The starting design is a 120-residue nanobody modelled against a SnoaL-like domain protein from Vibrio. Its CDR2 loop lies across a short target helix and the neighbouring loops, while CDR1 and CDR3 reach toward a second helical stretch. All structures and outcomes here are computed predictions, not measurements, and real binding may differ.

Target: MTTYRNFVRTLYNAVDAKDTQALAELLHPDVSFVFSNSDPVKGIDSVLAINAQFFTTIHSMSHSFYGIYEDGDDLMCDGQVSYIRLDGTPHKANFATVLRLQDGLIREYRIYADLSGL

Starting binder: QVQLVESGGALVQPGGSLRLSCAASGRAISSLMTRWYRQAPGKEREWVAYIFARFGRTLYEDSVKGRFTISRDDARNTVYLQMNSLKPEDTAVYYCAALDLPEVDVTLYWGQGTQVTVSS

Numbering runs sequentially along each chain, without an antibody scheme. The binder's Phe52, Ala53 and Arg54 gather around target Glu25, while its Trp47, Tyr50 and Leu59 surround target Pro29. On the second helical stretch, binder Arg35 pairs with target Asp45, and binder Val106 rests against target Leu48 and Ala49.

## Methionine at 52

Is predicted binding worse or better with F52M? Worse. In CDR2, Phe52 lies against target Ala24 and Glu25. The methionine mutant cannot be placed reliably, but a flexible chain is plausibly a poor substitute for a flat ring. Phenylalanine stays.

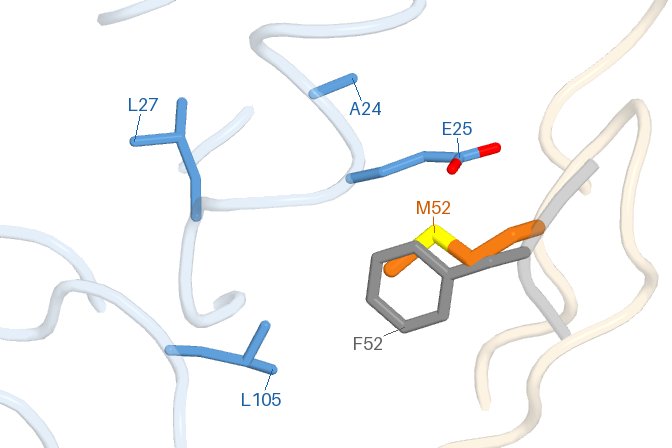
F52M beside target Ala24 and Glu25, with the old side chain in grey, the new one in orange and target residues in blue. In every panel, a dashed line is a polar contact in that particular model; the text follows the consensus of the predictions, so the two can differ.

## Lysine at 54

Is the R54K mutant predicted to be a stronger binder? No, a weaker one. Arg54 in CDR2 forms a salt bridge with target Asp19, touches Ala22 and Glu25, and hydrogen-bonds to Glu25 through its backbone. Lysine leaves the pose uncertain, suggesting that positive charge alone cannot replace arginine in this background. Arginine stays.

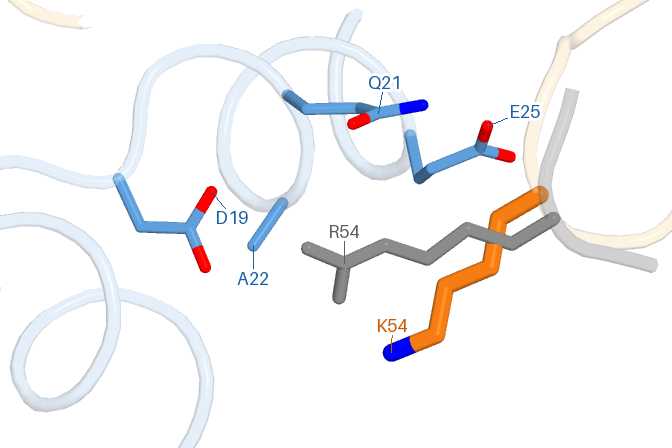
R54K with target Asp19, Ala22 and Glu25.

## Serine at 55

With F55S, is the binder expected to become less sticky? No, far stickier. Phe55 in CDR2 has no consistent partner, whereas serine hydrogen-bonds to target Glu25 through both backbone and side chain. Binder Arg54 also gains a hydrogen bond to target Gln21. A small hydroxyl group probably suits the glutamate's carboxylate better than a greasy ring does. This becomes the best design so far.

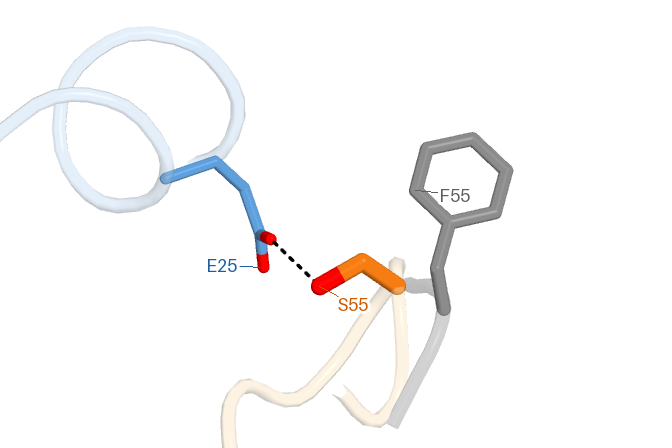
F55S next to target Glu25.

## Serine at 54

Does R54S favour or disfavour binding? It strongly disfavours it in the prediction. Serine keeps the backbone hydrogen bond and contact with target Glu25 but loses Asp19 and Gln21, and binder Val106 slips off target Leu48. This version of the binder seems to rely on arginine's reach, so the replacement is dropped.

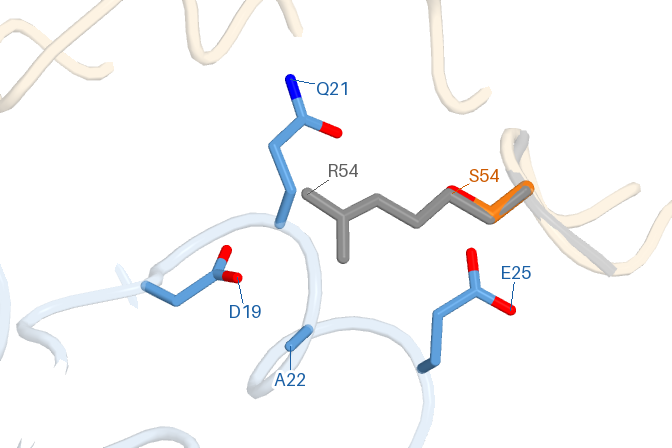
R54S with target Asp19, Gln21 and Glu25.

## Isoleucine at 104

Is modelled binding worse or better with V104I? Neither; it is about unchanged. In the best design so far, Val104 in CDR3 only grazes target Ala52 and Thr56. Isoleucine settles against Thr56, but that apparently adds too little to matter. Valine stays.

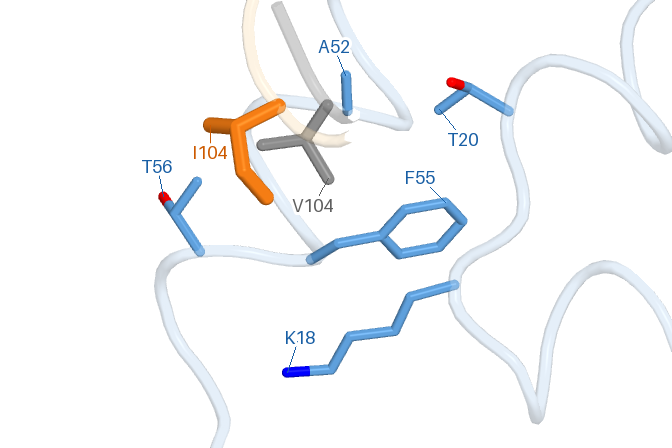
V104I near target Ala52 and Thr56.

## Glutamate at 54

Is the R54E mutant a stronger binder? No, it is predicted to be far weaker. Glutamate still touches target Gln21 and Glu25 and keeps the backbone bond, but the Asp19 salt bridge and Gln21 hydrogen bond vanish, as does binder Val106's contact with target Leu48. A negative charge is probably unwelcome near two acidic residues. It is not kept.

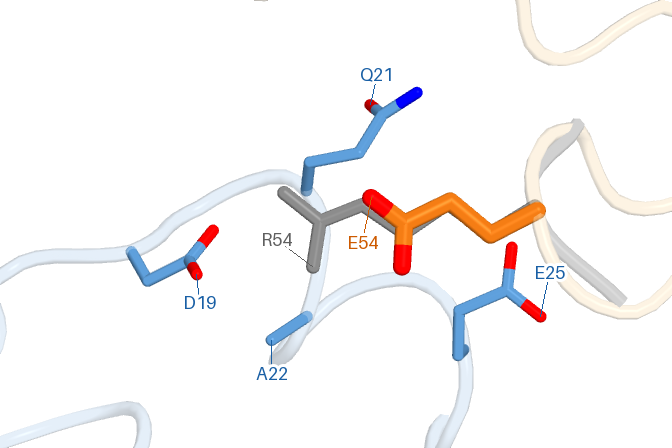
R54E among target Asp19, Gln21 and Glu25.

## Glutamate at 101

Does L101E make the binder less sticky? Yes, far less, according to the prediction. Leu101 in CDR3 leans on target Gln21 and hydrogen-bonds to it through the backbone. The mutant has no dependable pose, though burying a charge in place of a hydrophobic group is a likely cost. Leucine stays.

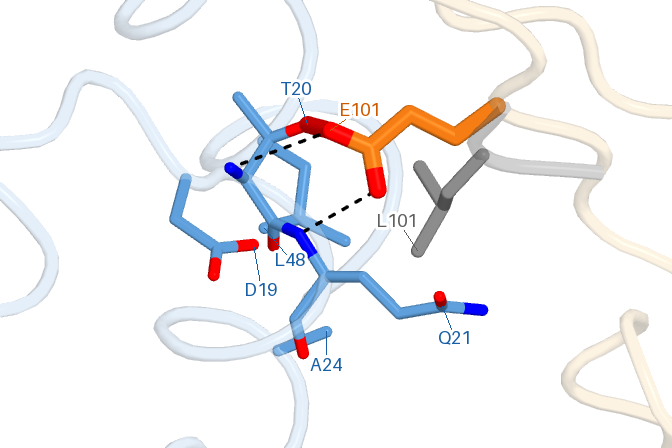
L101E with target Gln21, Ala24 and Leu48.

## Histidine at 52

Does F52H favour or disfavour predicted binding? It heavily disfavours it. Phe52 now covers target Ala24, Glu25 and Leu105, and with histidine the binder's placement becomes uncertain. The smaller, more polar ring may cover this patch poorly. The mutant is set aside.

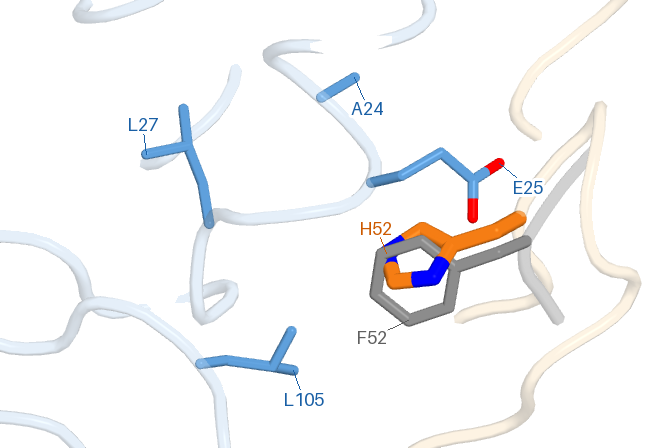
F52H against target Ala24, Glu25 and Leu105.

## Threonine at 104

Is computed binding worse or better with V104T? Neither, to any clear degree. Valine skims target Ala52 and Thr56, and the similarly sized threonine brushes these plus Lys18 and Phe55. Neither side chain sits snugly, which may be why the added polarity matters little. Valine is retained.

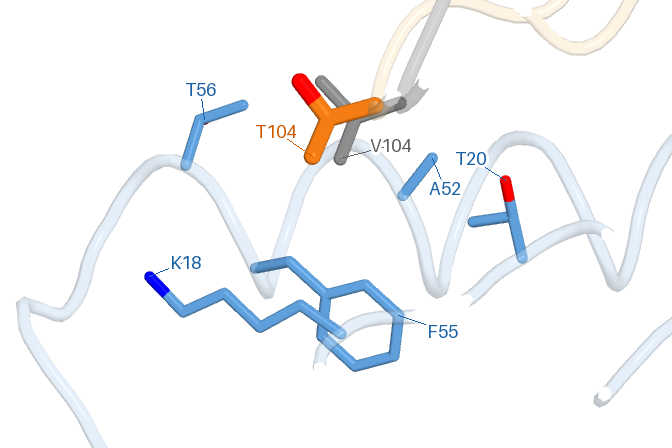
V104T near target Lys18, Ala52, Phe55 and Thr56.

## Tyrosine at 52

Is the F52Y mutant expected to bind more strongly? Yes. Tyrosine preserves the ring's contacts with target Ala24, Glu25 and Leu105 and adds a hydrogen bond to the backbone of Leu27. Its hydroxyl appears to provide a polar anchor without sacrificing aromatic packing. Tyr52 joins Ser55 in the best design so far.

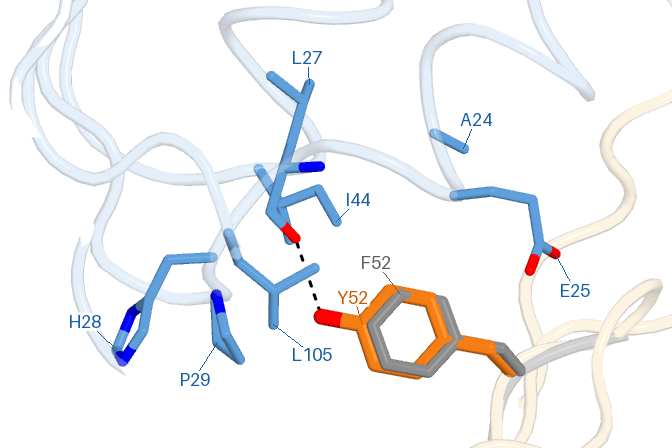
F52Y with target Ala24, Glu25, Leu27 and Leu105.

## Tyrosine at 59

With L59Y, does the modelled binder become less sticky? Yes, much less. Leu59 in CDR2 nestles against target Pro29, Asp103 and Leu105. Tyrosine keeps only Pro29, and the binder shifts on the target, suggesting that the ring is too bulky for this spot. Leucine stays.

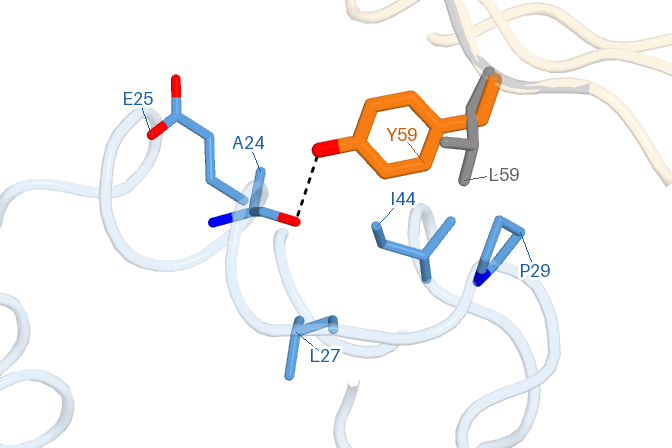
L59Y near target Leu27, Pro29 and Ile44, with the old binder laid onto the new pose.

## Leucine at 104

Does V104L favour or disfavour binding? It is predicted to favour it. Valine at this stage contacts target Thr56, while leucine reaches Phe55 as well. Since isoleucine and threonine make little difference in the earlier background, shape may be the reason: leucine branches farther from the backbone, carrying its methyl groups toward the target's ring. Leu104 is carried forward.

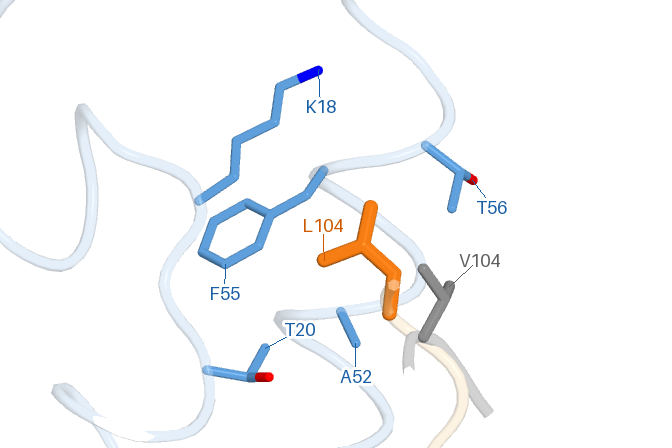
V104L beside target Phe55 and Thr56.

## Threonine at 54

Is predicted binding worse or better with R54T? Neither; it holds roughly steady. Threonine gives up target Asp19, Gln21 and Ala22 but retains the contact and backbone bond with Glu25. Serine keeps the same contacts and fares badly, so these do not explain the difference. Perhaps Tyr52 and Leu104 now make the binder less dependent on arginine, which nevertheless stays.

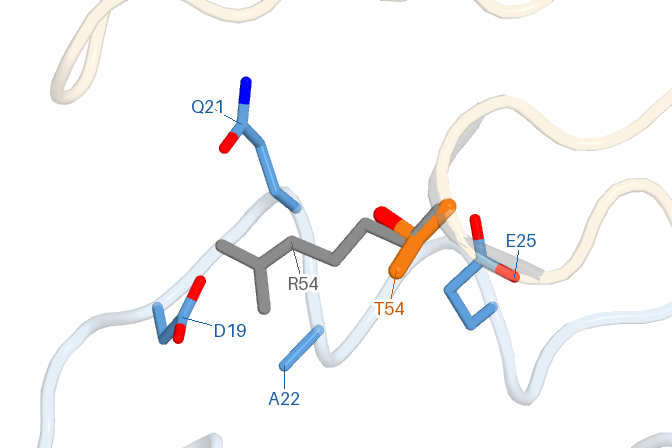
R54T with target Asp19, Gln21, Ala22 and Glu25.

## Asparagine at 52

Is the Y52N mutant a stronger binder? No, it is computed to be much weaker. Tyr52 rests on target Ala24 and Glu25 and bonds to the Leu27 backbone. The mutant finds no convincing placement. Asparagine can form hydrogen bonds, but it probably lacks the length and surface to do the ring's job. Tyrosine stays.

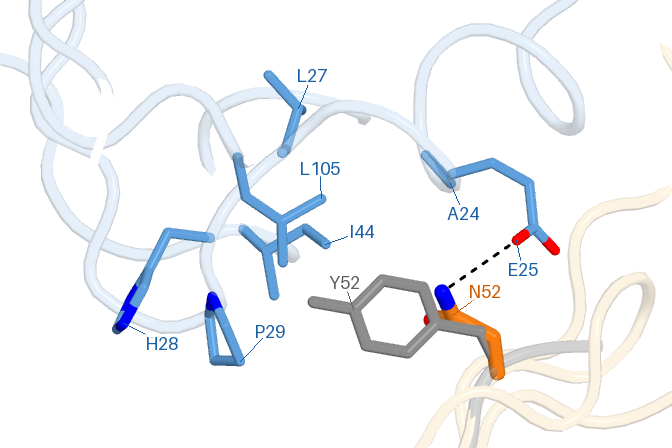
Y52N near target Ala24, Glu25 and Leu27.

## Isoleucine at 52

Is Y52I expected to make the binder less sticky? Yes, by a wide margin. It removes both the ring lying on target Ala24 and Glu25 and the hydroxyl that can reach Leu27, and no trustworthy pose emerges. As with methionine, hydrophobicity alone seems insufficient. The replacement is dropped.

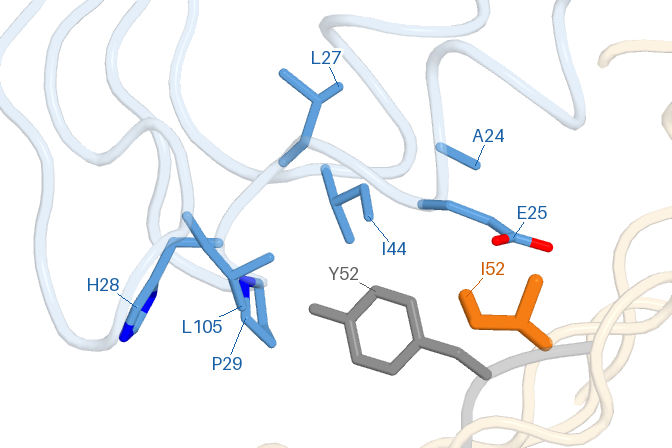
Y52I near target Ala24, Glu25 and Leu27.

## Asparagine at 31

Does S31N favour or disfavour modelled binding? It does neither. Ser31 in CDR1 has only a glancing contact with target Gln21, and asparagine finds no lasting partner. The position appears peripheral, and serine stays.

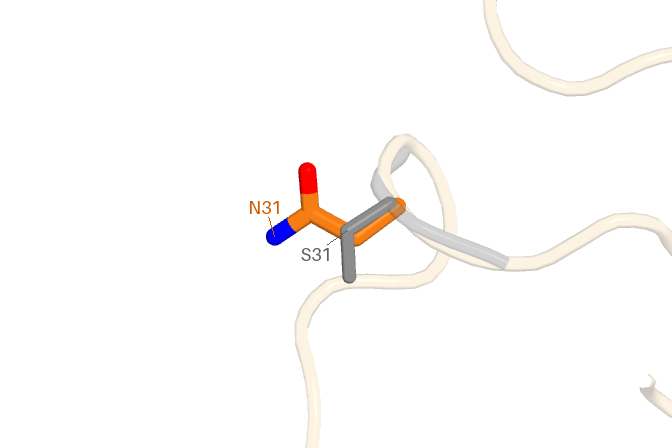
S31N, with no target residue close enough to be drawn.

## Lysine at 54 in a new background

Is predicted binding worse or better with R54K now that Tyr52, Ser55 and Leu104 are present? Neither; it is about the same. Lysine keeps the contact and backbone bond with target Glu25 but loses Asp19, Gln21 and Ala22. The same replacement hurts the starting design, which supports the idea that contacts elsewhere now cushion the loss. Arginine is retained.

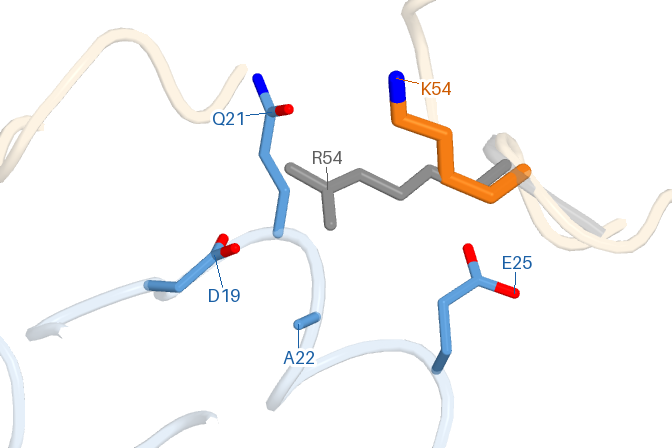
R54K with target Asp19, Gln21, Ala22 and Glu25.

## Alanine at 35

Is the R35A mutant predicted to be a stronger binder? Yes, stronger. Arg35 in CDR1 forms a salt bridge with target Asp45, whereas alanine makes no persistent contact. Elsewhere, framework Trp47 gains a contact with target His28. The contacts do not fully explain the gain, but removing a bulky, charged group may let the surfaces settle together. Ala35 is kept.

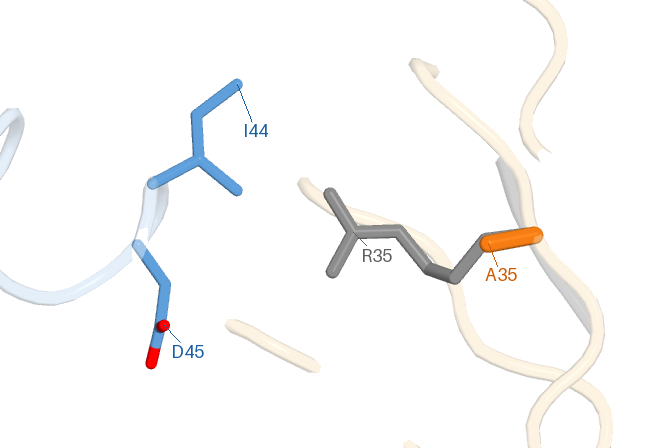
R35A beside target Ile44 and Asp45.

## What this target wants

The best design overall combines R35A, F52Y, F55S and V104L. It is predicted to bind far better than the start, with a confidently modelled interface.

Final binder: QVQLVESGGALVQPGGSLRLSCAASGRAISSLMTAWYRQAPGKEREWVAYIYARSGRTLYEDSVKGRFTISRDDARNTVYLQMNSLKPEDTAVYYCAALDLPELDVTLYWGQGTQVTVSS

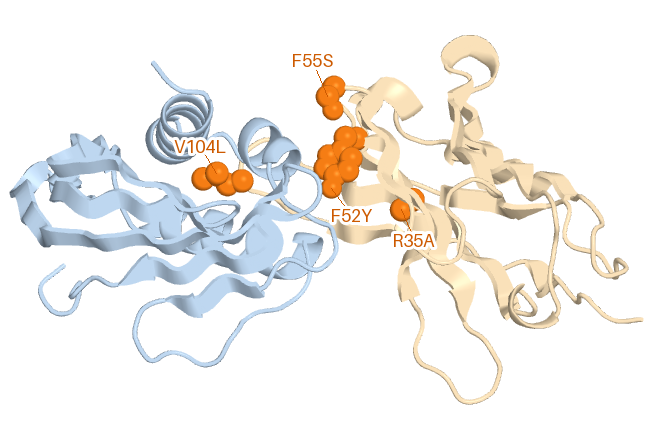
The whole final complex, with the target in pale blue, the binder in pale orange and side chains that differ from the start as orange spheres.

The predictions favour a CDR2 built around target Glu25. Binder position 52 wants a six-membered aromatic ring, preferably tyrosine for its bond to the target's Leu27 backbone. Position 55 suits a small hydrogen-bond donor such as serine, and the backbone of binder residues 53 to 55 also holds Glu25. Arginine is the safest choice at 54, although threonine and lysine are tolerated once the surrounding interface has improved.

Around that centre, the predictions favour leucines: at binder position 59 against target Pro29, Asp103 and Leu105, at 101 against Gln21 and Leu48, and at 104 against Phe55 and Thr56. Binder Met33, Trp47, Tyr50, Arg57 and Val106 also line the interface, though no mutant tests them. At 35, a small alanine is preferred to arginine despite the lost salt bridge.

The models argue against acidic residues at binder positions 54 and 101, serine at 54, bulky rings at 55 and 59, and smaller or non-aromatic side chains at 52.